# Reading a nanobody interface on a Streptomycetaceae peptidase

The starting design is a nanobody (VHH) set against a peptidase from Streptomycetaceae. All structures and binding outcomes here are computational predictions, and none comes from an assay.

Target sequence: MSEAAETAETAETAEAGGISASRVYYTTSEKTTKVRSGPSTSHRLVRTLPKHSAVNIGCQCDGEKVSGPYGTSKIWDRIAPGQYIPDAYVHTGSDGYVAPRC

Starting nanobody: QVQLQESGGGLVQAGGSLRLSCAASGRTISNYEMGWYRQAPGKEREFVATIIPSGYTFYADSVKGRFTISRDNAKNTVYLQMNSLKPEDTAVYYCAAVPADGDSYKGDDDVPFYWGQGTQVTVSS

Computed backbone of the complex, before any changes:
Amino acid sequence: MSEAAETAETAETAEAGGISASRVYYTTSEKTTKVRSGPSTSHRLVRTLPKHSAVNIGCQCDGEKVSGPYGTSKIWDRIAPGQYIPDAYVHTGSDGYVAPRC
Amino acid sequence: QVQLQESGGGLVQAGGSLRLSCAASGRTISNYEMGWYRQAPGKEREFVATIIPSGYTFYADSVKGRFTISRDNAKNTVYLQMNSLKPEDTAVYYCAAVPADGDSYKGDDDVPFYWGQGTQVTVSS
């Protein structure tokens, strides 16, 4: 199990309306990651993250099952209010939840 | 591809305002997601603001209410109006462009990011 690097890189704590977590995770270095307004690829595109983007995970919820560089998962990570990415694109070192449920 | 040139950075006192411009060439930006990112010394690049082709905008919490992104498709230019500037806003600001063919994204498309060279914003106390 790889250690999730922590940092107080707090651009992501700009979601700090309710964010107590300051742990930073990184999206895959292999491809960009689309951010959605909800936990599915049918939700509105919000923005696109560059490869290997630092994100905070404020909470996690179940949504559309997505296959990505880190496997297949129904887990979606909320990285800001109204901003969700599939956990399959995030290097957390875990197949399960690493943050509170939304 | 699209080429991006930022301008409008500089030194400003805390509480002041700046407007950054990002002029695009090579392609029209109407079907691009356009965004602003920033990188302070010793820190990782962080998201600031984005505007997608439909016109929806999103902001980092640290700038919400103070910064406004806008787009002028006729001038092929994106702007970042920065008000109530704080020393913590000091950074190199980068414009970014990402192809966006509507809002129906399917699966695992990898898309290129196009970056400008950056413009320095320094906010003194």
């Amino acid at each position: 199990m790889s250690e999730a690097a922590e940092t107080a890189e707090t651009a992501e704590t700009a979601e700090a309306g309710g964010i107590s977590a300051s742990r930073v995770y990184y999206t895959t270095s292999e491809k960009t990651t689309k951010v959605r307004s909800g936990p599915s690829t049918s939700h509105r595109l919000v923005r696109t993250l560059p490869k290997h983007s630092a994100v905070n995970i404020g909470c996690q919820c179940d949504g559309e099952k997505v296959s990505g560089p880190y496997g297949t998962s129904k887990i979606w990570d909320r990285i800001a209010p109204g901003q969700y990415i599939p956990d399959a694109y995030v290097h957390t070192g875990s197949d399960g939840y690493v943050a509170p449920r939304c | 591809q699209v080429q991006l040139q930022e301008s409008g950075g500089g030194l400003v006192q805390a509480g002041g305002s700046l407007r950054l411009s990002c002029a695009a060439s090579g392609r029209t930006i109407s079907n691009y997601e356009m965004g602003w990112y920033r990188q302070a010394p010793g820190k990782e690049r962080e998201f600031v603001a984005t505007i997608i082709p439909s016109g929806y905008t999103f902001y980092a919490d640290s700038v919400k209410g103070r910064f406004t992104i806008s787009r002028d498709n006729a001038k092929n230019t994106v702007y970042l109006q920065m008000n109530s500037l704080k020393p913590e806003d000091t950074a190199v600001y980068y414009c970014a462009a990402v192809p966006a063919d509507g809002d129906s994204y399917k699966g695992d498309d990898d898309v290129p990011f196009y970056w400008g060279q950056g413009t320095q914003v320094t906010v003194s106390s």

Numbering is sequential along each chain, with no antibody scheme applied.

The nanobody sits across the target strand running from V46 to L49. Its CDR1 residue E33 packs against target R47 and T48, hydrogen-bonding to both the backbone and side chain of T48. In CDR2, T50, Y56 and F58 meet target R47, R44 and V46 respectively, while framework residues F47 and Y37 rest on target R47 and P50.

In CDR3, V98 touches target T48, F113 lies over target T32, T48, L49 and P50, and Y105 reaches target K34 and R36. The loop's D108 and D110 form salt bridges with target K31 and K51. Each variant is built on the baseline, the best design so far, and compared with it.

## 1. F113→H

Carrying F113→H, the modelled complex appears far less stable than the baseline. The phenylalanine covers target T32, T48, L49 and P50, whereas the histidine variant has no reliable pose. A smaller, more polar ring probably suits this largely nonpolar patch poorly.

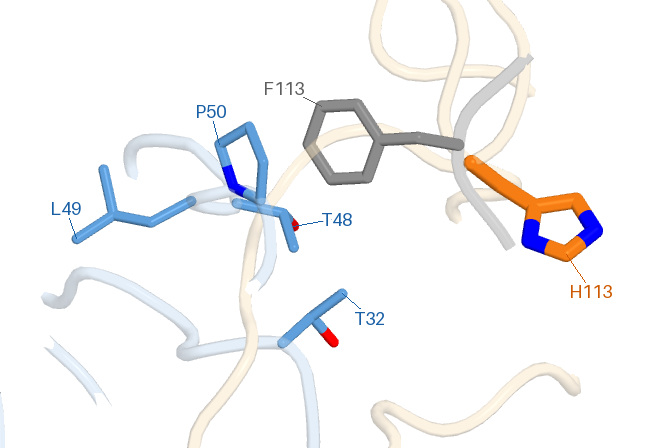
F113→H laid onto the baseline pose, with the old side chain gray, the new one orange, and target T32, T48, L49 and P50 blue. Only one of the repeated predictions is pictured each time, with dashes for its possible hydrogen bonds; the text counts only contacts that most of the models share.

## 2. F58→V

F58→V is predicted to be strongly beneficial for binding relative to the baseline. The phenylalanine leans on target V46; valine meets target R47 instead, and binder Y56 leaves target R44. A compact hydrophobic side chain may let CDR2 settle more comfortably against the strand. V58 is carried forward.

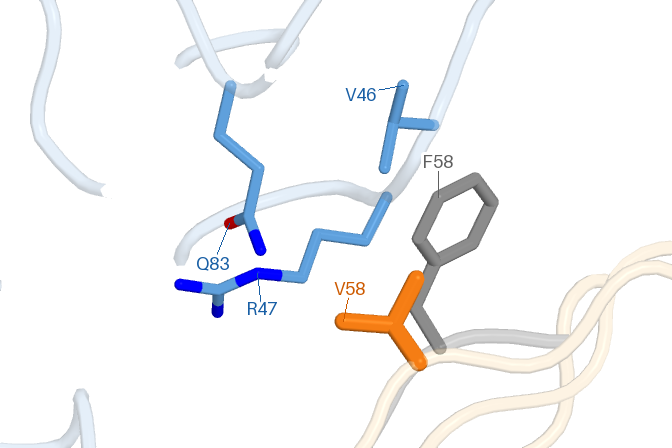
F58→V with target V46, R47 and Q83.

## 3. E33→H + T50→W

Comparing E33→H + T50→W with the baseline, predicted binding heavily favors the baseline. W50 still contacts target R47, but H33 moves to target L45, giving up the glutamate's hydrogen bonds to target T48. The pose shifts, and binder V58 loses target R47. Either the missing bonds or the added bulk could be responsible.

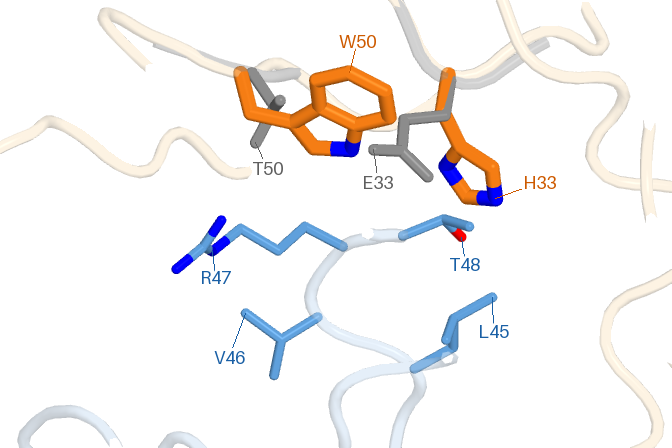
E33→H + T50→W with target L45, V46, R47 and T48.

## 4. I52→P

With I52→P, the computed complex looks much less stable than the baseline. The isoleucine only grazes target L45 and V46, yet the variant cannot be placed convincingly. Proline restricts the backbone and removes an amide hydrogen, so a distorted CDR2 is a plausible cause.

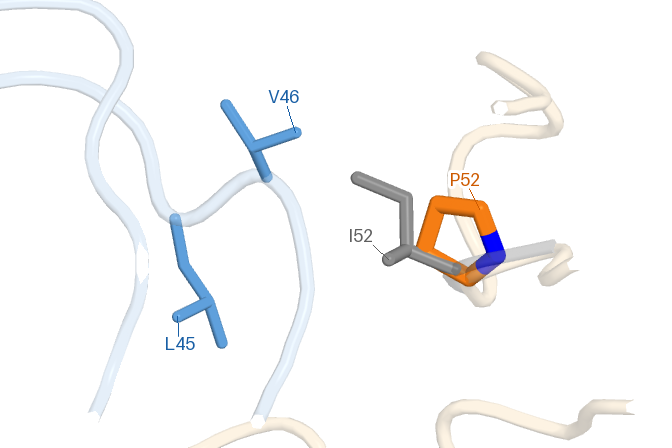
I52→P laid onto the baseline pose, beside target L45 and V46.

## 5. V58→K + D110→L

V58→K + D110→L is expected to be highly detrimental to binding. In the baseline, V58 rests on target R47, while D110 lies against target K31 and pairs with target K51. No dependable pose emerges for the variant. Placing lysine near an arginine and removing a salt bridge could both hurt.

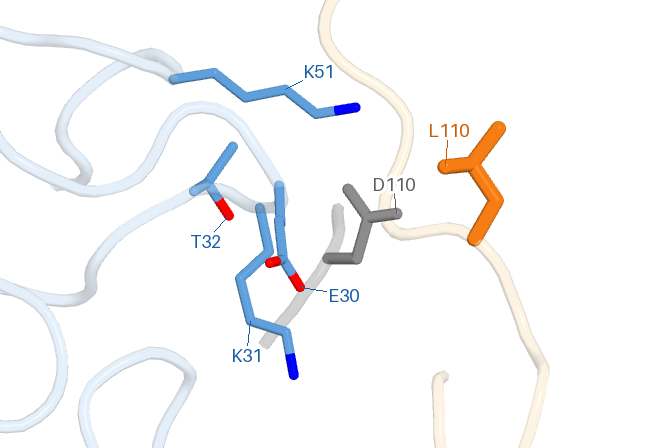
D110→L laid onto the baseline pose, beside target E30, K31, T32 and K51.

## 6. V58→D + S104→D

Against V58→D + S104→D, the baseline holds a large advantage in predicted binding. V58 contacts target R47 and S104 just brushes target K34, but the two aspartates yield no trustworthy pose. Nearby positive charges apparently do not guarantee that acids will fit.

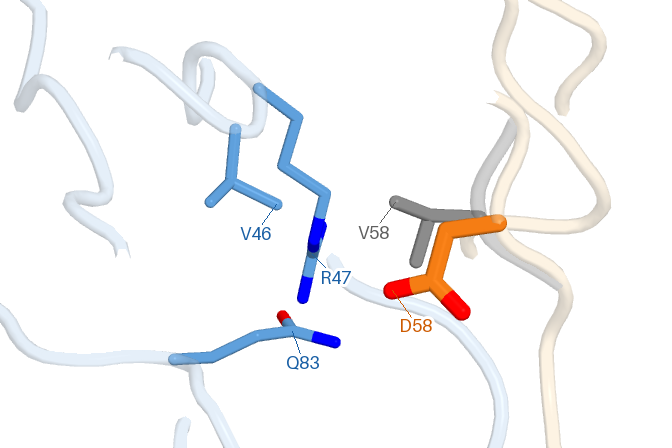
V58→D laid onto the baseline pose, beside target V46, R47 and Q83.

## 7. T50→E

Carrying T50→E, the modelled complex appears far less stable than the baseline. Threonine packs against target R47, and although glutamate could in principle pair with that arginine, the variant finds no clear pose. With binder E33 already there, a second acid may bring crowding and repulsion.

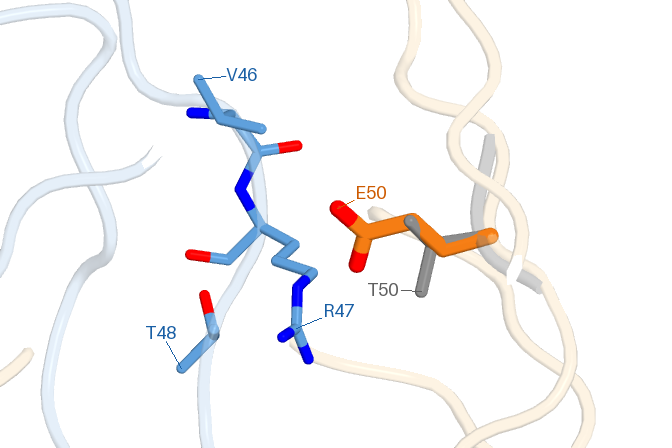
T50→E laid onto the baseline pose, beside target V46, R47 and T48.

## 8. D103→L + F113→I

D103→L + F113→I is predicted to be neutral for binding. L103 gives up a salt bridge to target R36 and finds no steady partner, while I113 keeps target T32 and P50 but loses T48 and L49. The pose shifts, breaking the bridge from binder D110 to target K51 and adding a backbone hydrogen bond between binder D108 and target Y89. The contacts do not readily explain why so many losses cost so little. The baseline stays.

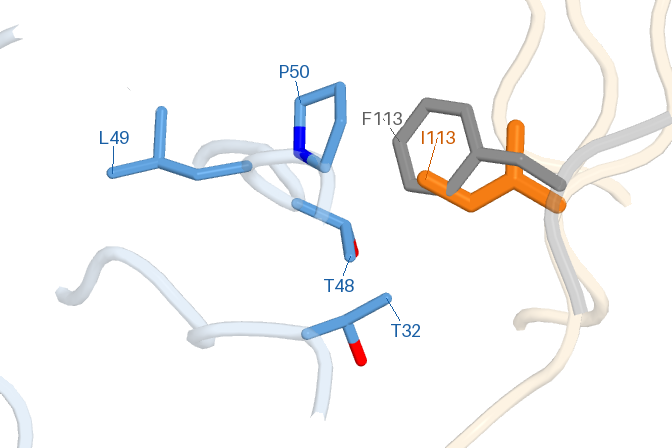
F113→I with target T32, T48, L49 and P50.

## 9. F113→L

Between F113→L and the baseline, the advantage in computed binding goes to the baseline. Leucine retains target P50 but loses T32, T48 and L49, while binder Y56 regains target R44. Hydrophobicity alone seems insufficient at 113; the side chain probably needs a shape that spans the patch.

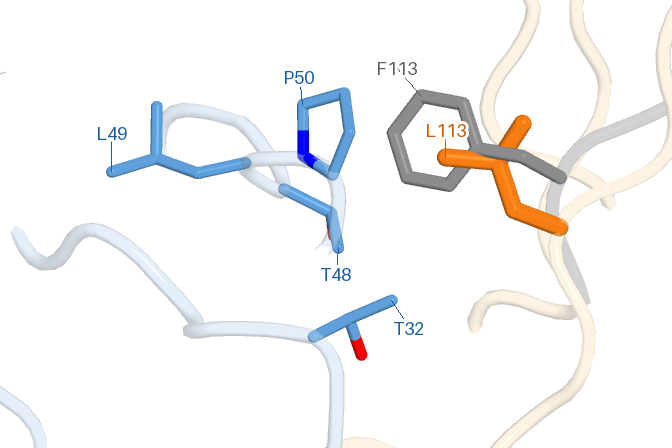
F113→L with target T32, T48, L49 and P50.

## 10. V111→Y

With V111→Y, the predicted complex appears about as stable as the baseline. Valine packs against target T32 and makes a backbone hydrogen bond to it, whereas tyrosine hardly reaches it. In the shifted pose, binder D110 loses its bridge to target K51, and binder Y105 picks up target V66, perhaps in compensation. V111 is retained.

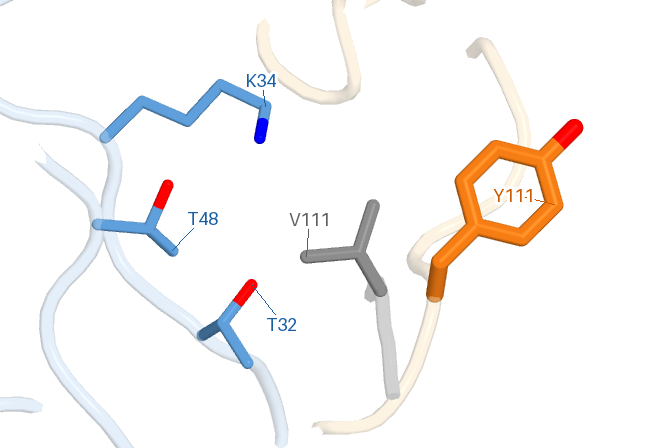
V111→Y with target T32, K34 and T48.

## 11. A100→Y

A100→Y is expected to be beneficial for binding relative to the baseline. Alanine scarcely touches target L45, but tyrosine lies against it and hydrogen-bonds to its backbone. Binder Y56 also gains contact with target V46. The ring seems to fill space that a methyl group leaves empty, and Y100 joins the baseline.

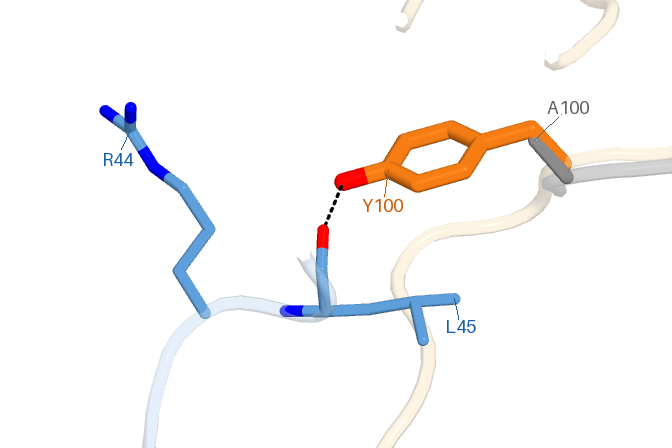
A100→Y with target R44 and L45.

## 12. S104→D + F113→I

S104→D + F113→I roughly ties with the baseline in predicted binding. Position 104 stays peripheral, skimming target R36 and T41 as serine and only R36 as aspartate. I113 again holds target T32 and P50. Keeping T32 may distinguish isoleucine from leucine, although the accompanying substitutions cloud that comparison. Neither change is kept.

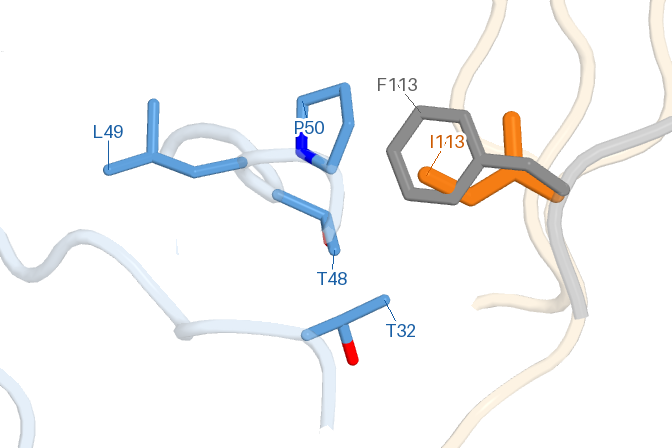
F113→I with target T32, T48, L49 and P50.

## 13. V111→Q

Carrying V111→Q, the modelled complex appears about as stable as the baseline. Glutamine preserves the backbone hydrogen bond to target T32 but not the packing. Elsewhere, binder D101 forms a salt bridge with target K34, binder D109 meets target Y89, and binder Y105 leaves target T41. These exchanges seem to balance, and the baseline is unchanged.

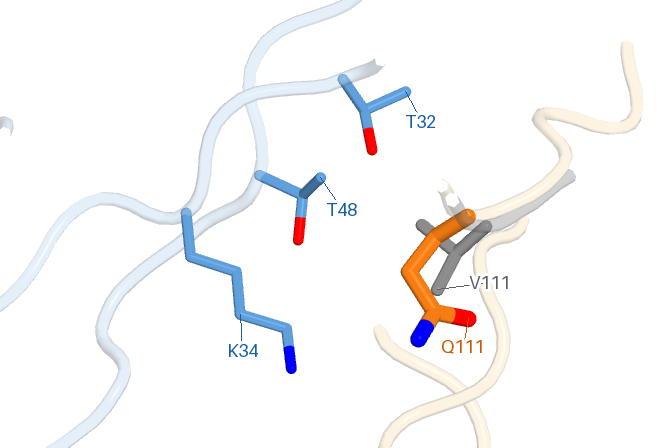
V111→Q with target T32, K34 and T48.

## 14. Y56→S + G107→S

Y56→S + G107→S is predicted to benefit binding. S56 gives up the tyrosine's contact with target V46 and only brushes target R44. Where glycine has no steady partner, S107 rests against target Y89 and makes a backbone hydrogen bond to it. That foothold is an attractive explanation, but the two contributions cannot be separated. Both serines are carried forward.

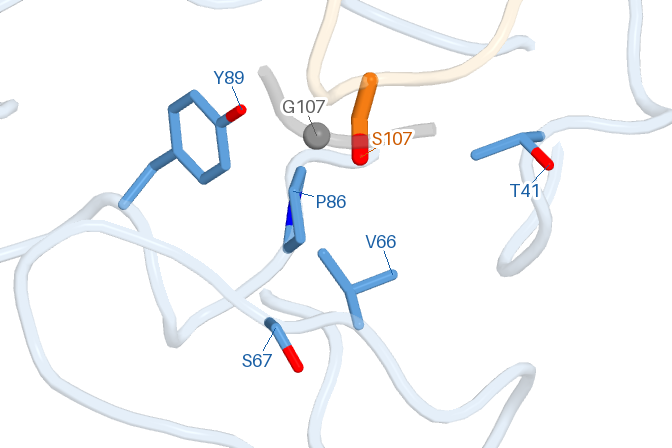
G107→S with target T41, V66, S67, P86 and Y89.

## 15. V58→N

Setting V58→N against the baseline, computed binding favors the baseline by a wide margin. Asparagine leaves target R47 for V46 and hydrogen-bonds to target Q83. The new bond apparently cannot replace nonpolar packing against the arginine, consistent with valine also outperforming phenylalanine and the variants with charges here.

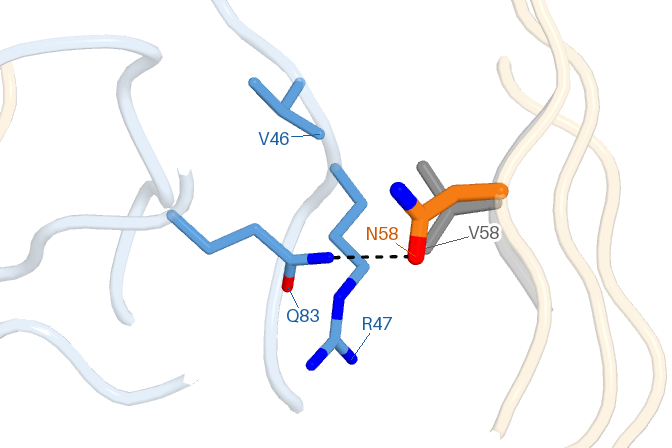
V58→N with target V46, R47 and Q83.

## 16. F113→M

With F113→M, the computed complex appears less stable than the baseline. Like leucine, methionine keeps only target P50, losing T32, T48 and L49. Binder Y37 gains a hydrogen bond to the backbone of target T48, but this seems not to offset the reduced coverage.

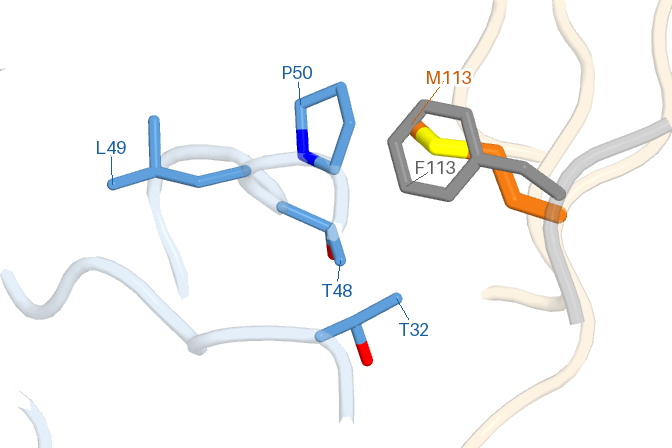
F113→M with target T32, T48, L49 and P50.

## 17. S56→Y + S104→D

S56→Y + S104→D is expected to be detrimental to binding. Both serines make only glancing contacts, whereas Y56 lies against target R44 and V46, and D104 forms a salt bridge with target K34 and a backbone hydrogen bond to target R36. Binder I52 also gains target R44. These added contacts do not explain the decline. Since D104 is tolerated in variant 12, suspicion falls tentatively on the tyrosine.

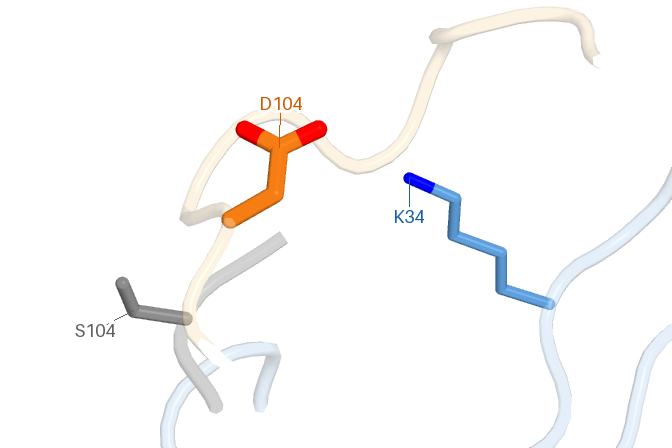
S104→D beside target K34, with the baseline nanobody laid onto the new pose.

## 18. Y100→F

Y100→F versus the baseline is essentially a tie in predicted binding. Phenylalanine keeps the packing against target L45 and loses the hydrogen bond to its backbone. This suggests that the ring supplies most of the benefit over alanine. Y100 stays.

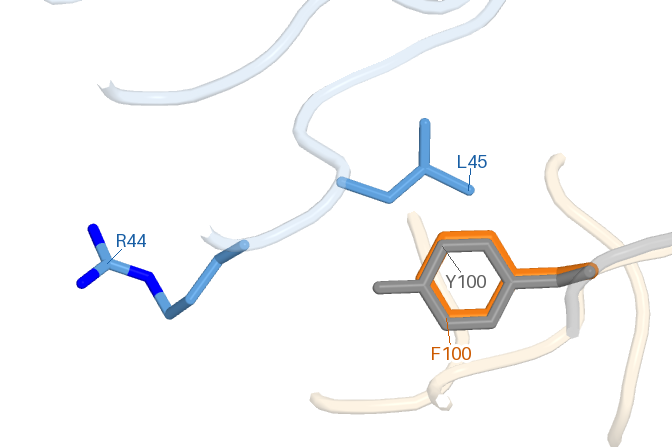
Y100→F with target R44 and L45.

## 19. Y100→H + D108→I

Carrying Y100→H + D108→I, the modelled complex appears less stable than the baseline. H100 still contacts target L45, without the hydrogen bond. I108 loses the aspartate's backbone hydrogen bonds to target K31 and Y89 and merely grazes target K34. Since the bond at 100 seems dispensable, the cost may lie at 108, though histidine's smaller, more polar ring could contribute.

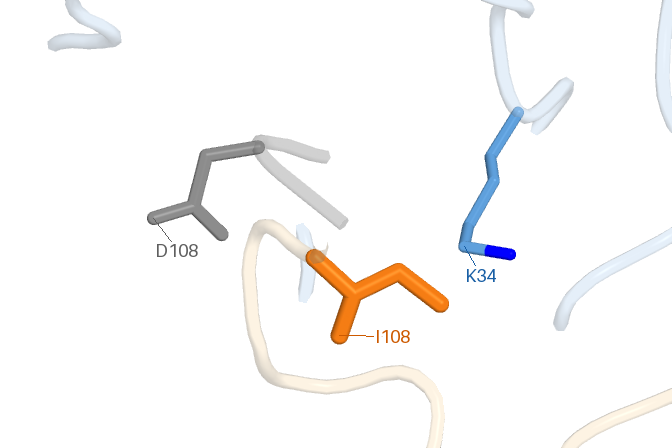
D108→I beside target K34, with the baseline nanobody laid onto the new pose.

## The final design and what the target wants

The best design overall is variant 14, which carries F58→V + A100→Y + Y56→S + G107→S. It is predicted to bind far better than the start, and its interface is modelled with confidence.

Final nanobody: QVQLQESGGGLVQAGGSLRLSCAASGRTISNYEMGWYRQAPGKEREFVATIIPSGSTVYADSVKGRFTISRDNAKNTVYLQMNSLKPEDTAVYYCAAVPYDGDSYKSDDDVPFYWGQGTQVTVSS

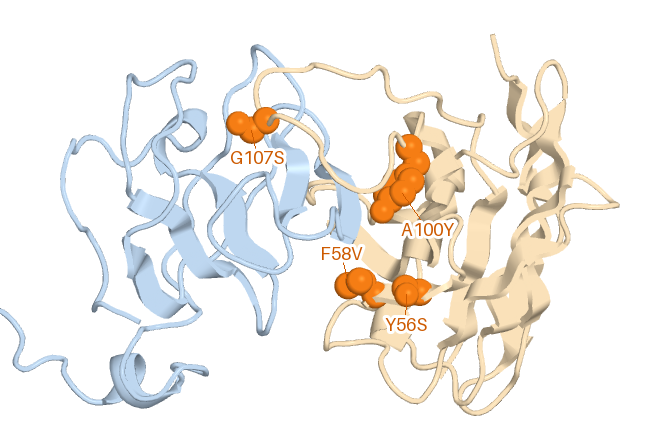
The final complex, with the target pale blue, the nanobody pale orange, and side chains that differ from the start as orange spheres.

The predictions favor close packing along the target from L45 to P50. On the binder, that means a compact hydrophobic valine at 58 against target R47, an aromatic ring at 100 against target L45, and phenylalanine at 113 spanning target T32 and P50. Isoleucine at 113 is tolerated in the pairs tested. The models also favor keeping binder T50 and I52, along with E33 and its hydrogen bonds to target T48.

Further along CDR3, the favored design uses short polar residues, S107, D108 and D110, to hold target Y89, K31 and T32, largely through hydrogen bonds involving backbone. Support for these, as for E33 and a small serine at 56, comes only from paired substitutions. Binder position 111 is comparatively permissive.

The predictions argue against proline at 52, glutamate at 50, bulky or polar residues at 58, and histidine, leucine or methionine at 113. Although the site is rich in arginine and lysine, no variant with an added acid improves computed binding, so side-chain fit appears a better guide here than charge alone.